# Mutating a nanobody against a Deinococcus DUF3208 protein

The starting design is a 117-residue nanobody that lies across the strands of its target, a DUF3208 domain-containing protein from Deinococcus.

Target sequence: MSEPSGRSAVRLLQGYVWHPADADLDLESYLPRELDEAYLLWDVVTPPFAFFENGEPTASQTFYQFTVLQVFEQRPSADELGQAARAASEALNPLLEAMPGGVGWQLWEDLREL

Starting design: QVQLQESGGGLVQPGGSLRLSCAASGSISRFLLMGWYRQAPGKQRELVAAILSNGSTIYADSVKGRFTISRDNAKNTVYLQMNSLKPEDTAVYYCTAEGFFDDDDYWGQGTQVTVSS

A model of the two together, with the target as the first chain:
């Protein structure tokens, strides 16, 4: 399938956000639906991995699949996509860092047009 | 396997209305995006409207105020209400869906919308 060349939606970042399962935490209270030119999207997921300390799994965690999506009026170049992904990370990281203790995340570039 | 089924296209006079439907069936239980692209003769395919998993809606400037996208989550169905149709809206309209971490995008076969007096 060739990529569309007109207005398109592109996934810039993919990954996970997690917090202790017993935390009463609502991501919507800390993260906007839109950040600058991008949309922040998440959904609860079965934990894709576990963390260990001293050979034992850490306390139960709630995991979210997390995606950053941006709409472009025309197909962006590879350089433009990379710059958009970096800008999204730079805007998003302070928000994630300001969340209550125990929140973790791992996001990476996963550039894919929809 | 996810299957998308469009319906609701047809021939309509300028200023008229149509409602497109797209039902998703199969194994996709959550979606990142469901929406509509269109392709007019001699033109490239373009995003018309989309509804995201967080409830946000996206519209092309050319359809804003005339088209409305909505979703029935229980049925994994998205609707495109198209009002005040113009000849330049003539195109094949494709439903699309994308899941979280999905390597494939899913597309319907398309439904023709023709706006002609």
């Amino acid at each position: 399938m060739s990529e569309p060349s007109g207005r398109s939606a592109v996934r810039l970042l993919q990954g996970y956000v997690w917090h202790p399962a017993d935390a009463d935490l609502d991501l919507e209270s800390y993260l906007p639906r839109e950040l600058d030119e991008a949309y922040l999207l998440w959904d609860v997921v079965t934990p894709p991995f576990a963390f260990f300390e001293n050979g034992e799994p850490t306390a139960s965690q709630t995991f979210y699949q997390f995606t950053v999506l941006q709409v472009f009026e025309q197909r962006p170049s590879a350089d433009e996509l990379g710059q958009a992904a970096r800008a999204a990370s730079e805007a998003l990281n302070p928000l994630l860092e300001a969340m209550p203790g125990g929140v973790g995340w791992q996001l990476w570039e996963d550039l894919r047009e929809l | 396997q996810v299957q998308l089924q469009e319906s609701g296209g047809g021939l309509v006079q300028p200023g008229g209305s149509l409602r497109l439907s797209c039902a998703a069936s199969g194994s996709i239980s959550r979606f990142l995006l469901m929406g509509w692209y269109r392709q007019a003769p001699g033109k490239q395919r373009e995003l018309v409207a989309a509804i995201l998993s967080n409830g946000s809606t996206i519209y092309a400037d050319s359809v804003k105020g005339r088209f409305t996208i909505s979703r029935d989550n229980a049925k994994n169905t998205v609707y495109l209400q198209m009002n005040s149709l113009k000849p330049e809206d003539t195109a094949v309209y494709y439903c699309t869906a994308e899941g979280f971490f999905d390597d494939d995008d899913y597309w319907g076969q398309g439904t023709q919308v023709t706006v002609s007096s």

Numbering is sequential along each chain. Binder L32, L52, I58 and F100 cover a largely hydrophobic patch that includes target Y39, L41, T67, L69 and V71. Acidic CDR3 residues pair with target R11 and R112, while the framework meets target R7 and L114. All structures and outcomes here are computed, not measured.

## R30P/S56Y/F101T

After R30P/S56Y/F101T, does the nanobody bind more or less avidly?

Result: Far less avidly, by prediction. No reliable pose emerges. Threonine may be too small to replace F101 against target Q14, G15, Y16 and Q65, or Y56 may crowd target Y39.

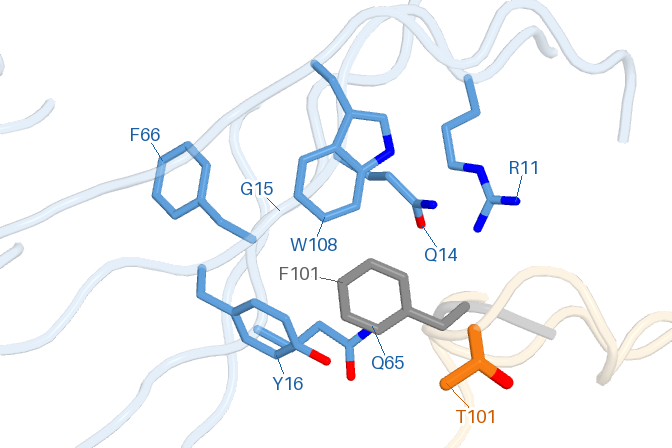
F101T near target Q14, Y16 and Q65, with the old side chain gray, the new one orange and target residues blue. Each close-up shows one of several predicted models, with close polar atoms joined by dashes; the text goes by what most predictions agree on, which may be fewer bonds.

## R30K/F100Y/F101S

How does R30K/F100Y/F101S compare with the working design, still the starting sequence?

Result: Its predicted binding is about equal. S101 gives up the phenylalanine's packing, but Y100 keeps its ring in place and adds hydrogen bonds to target R11, Q14 and W42. Gains and losses may cancel, and the mutations are not kept.

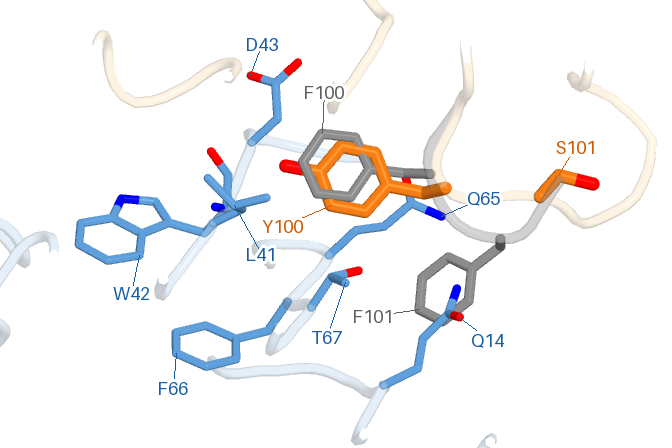
F100Y/F101S near target Q14, W42 and Q65.

## L52Y/S56L/E98Q

Consider L52Y/S56L/E98Q. Does it raise, lower or preserve binding?

Result: It sharply lowers predicted binding, leaving the pose uncertain. Binder L52 and S56 both rest on target Y39, so enlarging them together may overfill that space.

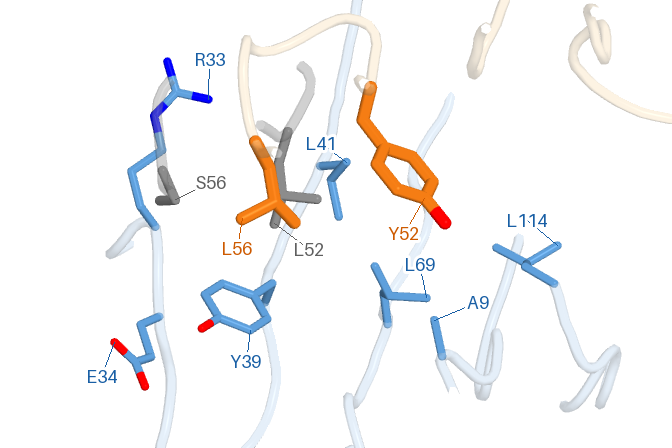
L52Y/S56L near target Y39, L41 and L69.

## S53G/S56R/D102G

Does S53G/S56R/D102G give better affinity than the working design has?

Result: No, much poorer predicted affinity, with no dependable placement. Arginine may fit badly against target Y39, and two new glycines could loosen the loops, including the backbone that bonds to target R112.

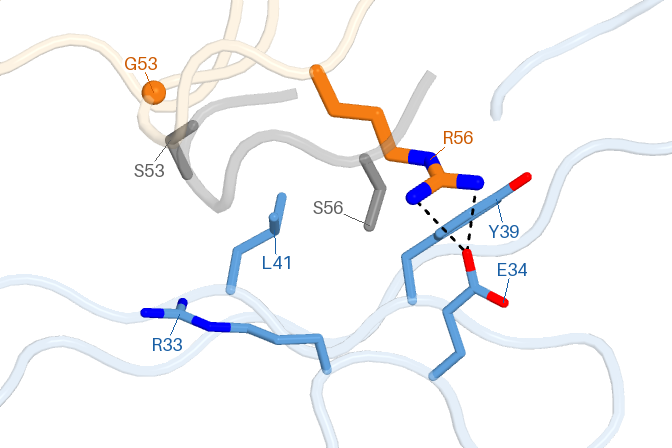
S53G/S56R near target R33, Y39 and L41.

## L52S/N54S

Does L52S/N54S enhance binding?

Result: No, it greatly reduces modelled binding, and the pose is unresolved. Serine probably cannot replace leucine's hydrophobic cover of target Y39, L41 and L69, or asparagine's reach to the backbone of target R33 and L40.

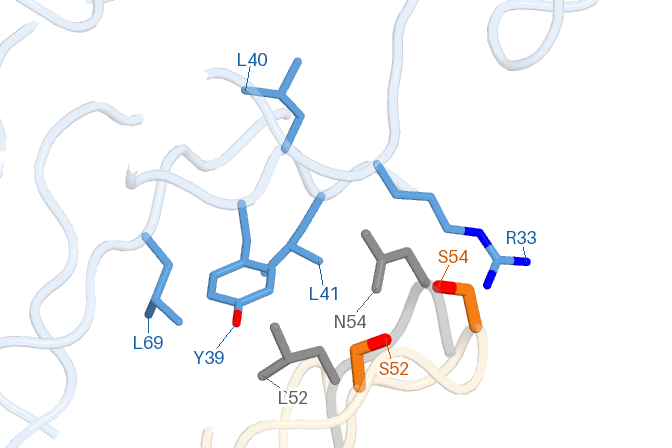
L52S/N54S near target R33, Y39 and L41.

## G55S/F101Y

Claim: G55S/F101Y binds better than the working design. Agree or disagree?

Result: Disagree; it is predicted to bind worse. The ring at 101 leaves target Q14, G15 and Y16 to hydrogen-bond with target D43 and V44. Binder L33 loses target L114, and S55 finds no lasting partner. The new bonds apparently do not compensate.

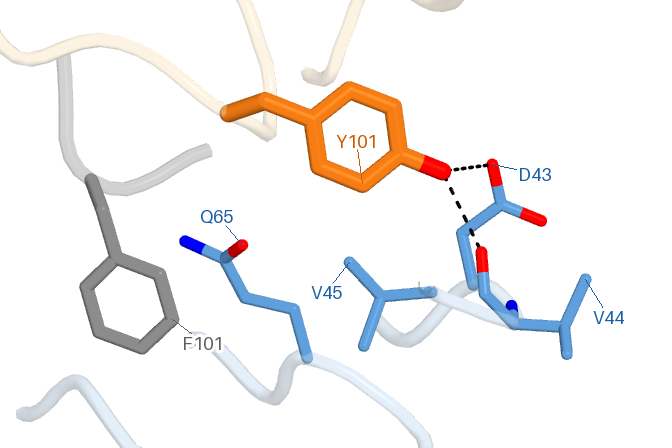
F101Y near target D43, V44 and V45.

## F101S/D103W

After F101S/D103W, is binding more or less avid?

Result: Less avid, the prediction suggests. W103 forfeits the aspartate's salt bridge and backbone hydrogen bond to target R112, and binder L47 lets go of target R7. F101S also appears in the earlier neutral candidate, which casts suspicion on D103W without isolating it.

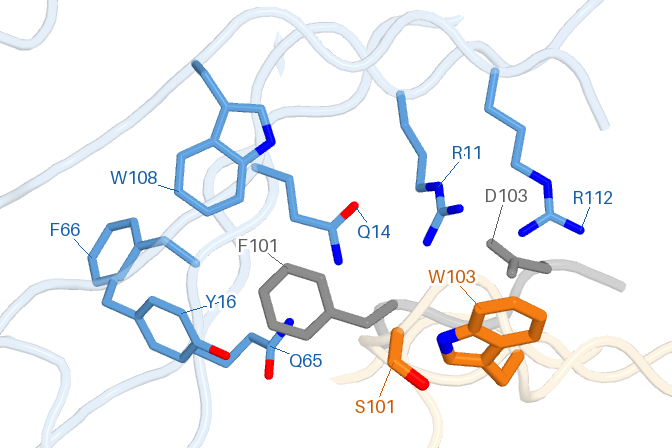
F101S/D103W near target R11, Q65 and R112.

## L32A/E98D/D103H

How does L32A/E98D/D103H fare against the working design?

Result: It is expected to underperform, and its placement is unclear. Alanine likely leaves a gap over target L41, T67 and L69, while the other mutations shorten the acid facing target R11 and remove the one facing target R112.

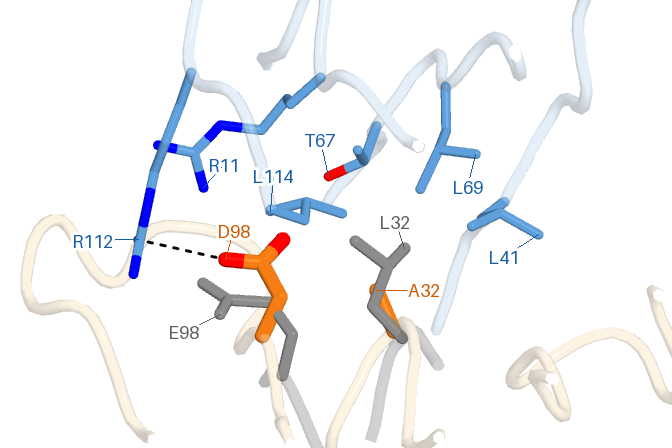
L32A/E98D near target R11, L41 and T67.

## E98Q/D102N

Consider E98Q/D102N. Does binding rise, fall or hold?

Result: Predicted binding rises greatly, and this becomes the working design. Q98 gives up a salt bridge to target R11. However, where D102 offers just a backbone bond to target R112, N102 hydrogen-bonds to target R11, Q14 and D110 and lies against R112. Binder F100 and F101 also gain backbone bonds. A neutral amide may suit this mix of charges better than an acid, though neither mutation is tested alone.

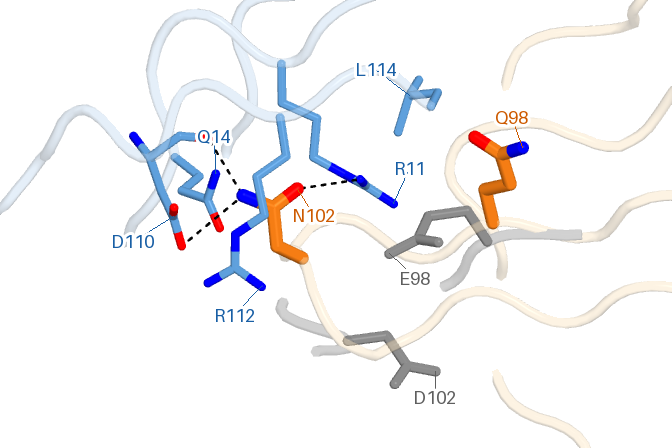
E98Q/D102N near target R11, Q14, D110 and R112.

## L52P/G55D

Does L52P/G55D improve on the new working design's affinity?

Result: No, computed affinity is far poorer, with no trustworthy pose. Proline probably sacrifices leucine's contact with target Y39, L41 and L69. Adding it while removing a flexible glycine could also distort CDR2.

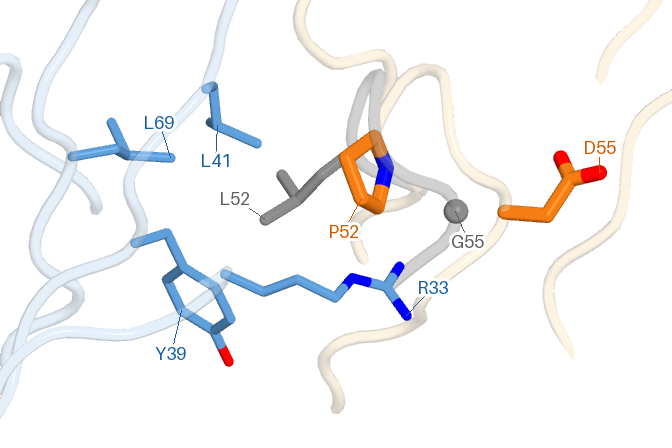
L52P/G55D near target R33, Y39 and L41.

## L52V/N102E

Does the L52V/N102E candidate strengthen binding?

Result: No, predicted binding weakens severely, and no clear pose forms. Valine has less reach toward the hydrophobic patch, while glutamate cannot donate the amide's hydrogen bonds and may repel target D110.

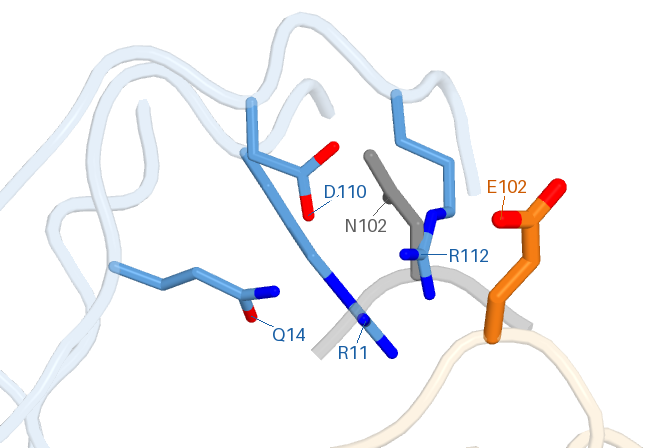
N102E near target R11, D110 and R112.

## F100I/N102F

Claim: F100I/N102F makes a better binder. Agree or disagree?

Result: Disagree; modelled binding is much worse, and the arrangement is uncertain. Isoleucine may not reproduce F100's broad contact around target W42 and T67, and phenylalanine cannot make N102's side-chain hydrogen bonds.

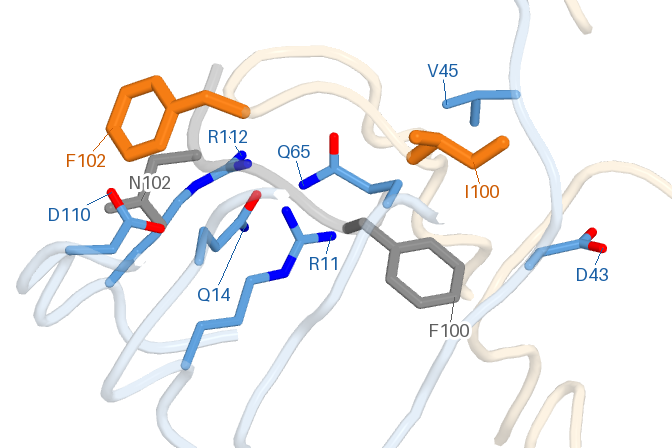
F100I/N102F near target R11, D43, Q65 and D110.

## L32W/Q98I/F100R

With L32W/Q98I/F100R, does the nanobody bind more or less avidly?

Result: More avidly, by prediction, and all three mutations join the working design. W32 covers target L41, W42, D43, Q65 and T67, much of F100's former ground, and hydrogen-bonds to T67. R100 forms a salt bridge with target D43. I98 rests against target R11 and L114, whereas glutamine only grazes R11. The mutations may cooperate, with tryptophan supplying the ring that position 100 gives up.

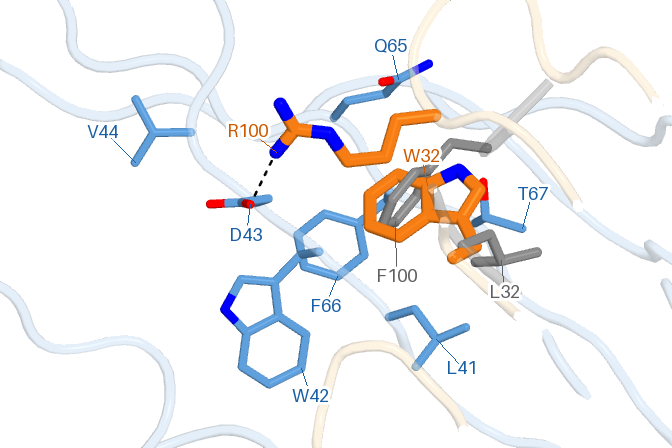
L32W/F100R near target L41, D43 and T67.

## L33M/I58V/D103W

How does L33M/I58V/D103W compare with this updated working design?

Result: It is predicted to fall far short, without a settled pose. D103 now forms salt bridges with both target R11 and R112, which tryptophan cannot do. The other mutations may disturb packing on target L114, Y39 and V71.

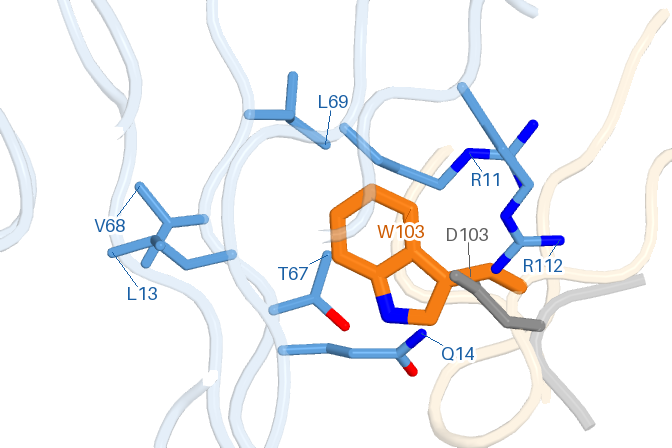
D103W near target R11, Q14 and R112.

## W32F/R100L/F101P

Consider W32F/R100L/F101P. Is binding raised, lowered or preserved?

Result: Computed binding is lowered steeply, and the binder cannot be placed reliably. Phenylalanine lacks tryptophan's hydrogen-bond donor for target T67, leucine lacks a charge for target D43, and proline may reshape CDR3.

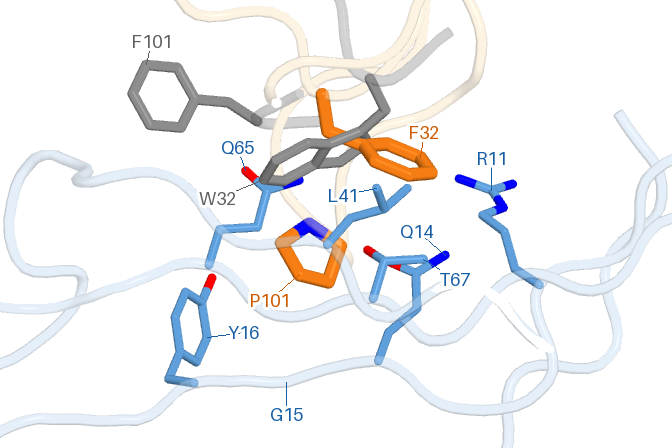
W32F/F101P near target L41, Q65 and T67.

## L52D/T96V

Does L52D/T96V bring better affinity?

Result: No, expected affinity is much poorer, with no convincing pose. T96 only brushes target L114, so the likelier cost is burying an acid against target Y39 and L41.

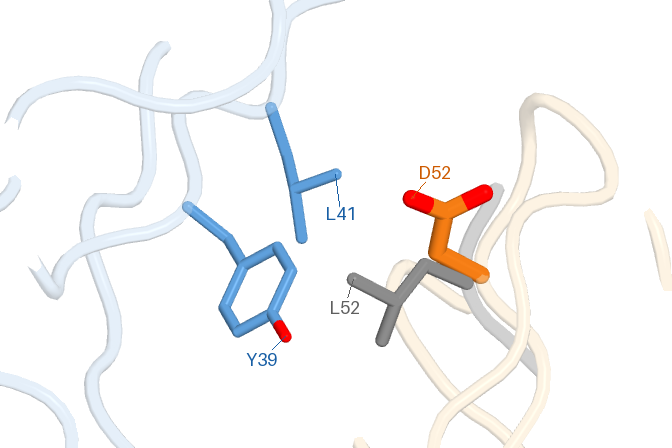
L52D near target Y39 and L41.

## L52M/D105S

Does L52M/D105S enhance binding to the target?

Result: No, it strongly reduces predicted binding. M52 retains contact with target Y39 and L41, so its contacts do not explain the drop. S105 loses the salt bridge to target R11 and most contact with target L114, a plausible cause. Binder L33, L47 and N54 shed contacts too.

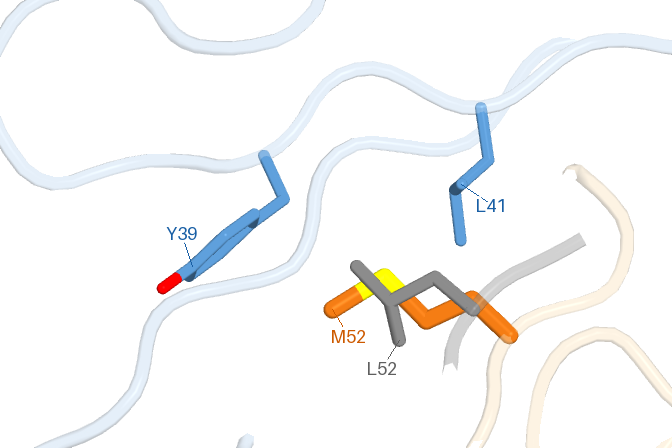
L52M near target Y39 and L41.

## L33G/L52F/N54Y

Claim: L33G/L52F/N54Y beats the working design. Agree or disagree?

Result: Disagree; it is predicted to bind far worse. F52 adds contact with target L69, but G33 no longer reaches target L114 and Y54 loses the backbone bond to target R33. Contacts with target R7 and V71 also weaken, suggesting that the binder shifts.

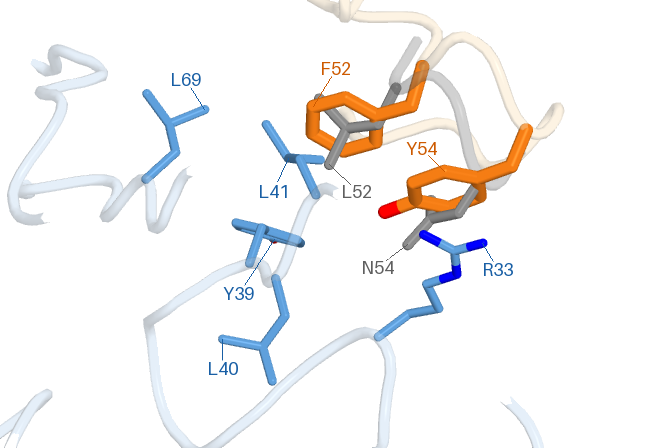
L52F/N54Y near target R33, Y39, L41 and L69.

## L32W/E98I/F100R/D102N

Which design is best overall?

It is the one reached through E98Q/D102N and then L32W/Q98I/F100R. It has a confidently modelled interface and is predicted to bind far better than the start.

Final design: QVQLQESGGGLVQPGGSLRLSCAASGSISRFWLMGWYRQAPGKQRELVAAILSNGSTIYADSVKGRFTISRDNAKNTVYLQMNSLKPEDTAVYYCTAIGRFNDDDYWGQGTQVTVSS

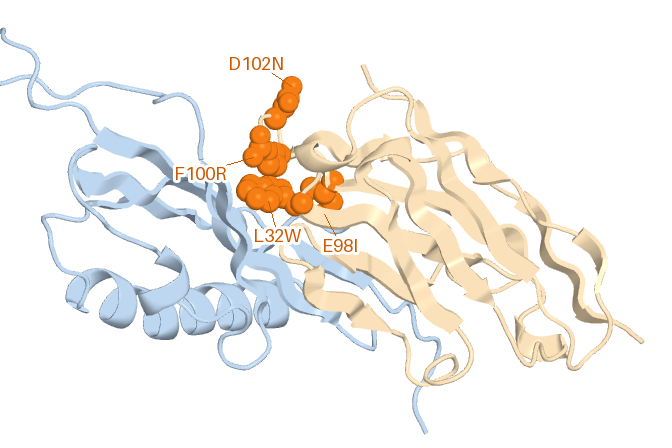
The final complex, with the target pale blue, the binder pale orange and side chains that differ from the start as orange spheres.

## What does this target want from a binder?

The predictions favor a large aromatic side chain over target L41, W42 and T67, supplied best here by binder W32 alongside R100, which pairs with target D43. Around target R11, D110 and R112, they favor acids at binder 103 and 105, with neutral I98 and N102. Aliphatic binder residues L52 and I58 cover target Y39, and binder N54 meets target R33. Binder L33, Y37, I98 and W107 surround target L114, while binder L47 holds target R7.

The predictions disfavor candidates that replace binder L52, enlarge S56, remove the acid at 103 or 105, or put glutamate or phenylalanine at 102. Because every candidate combines mutations, these preferences are inferences, best supported where a pattern repeats, as at L52.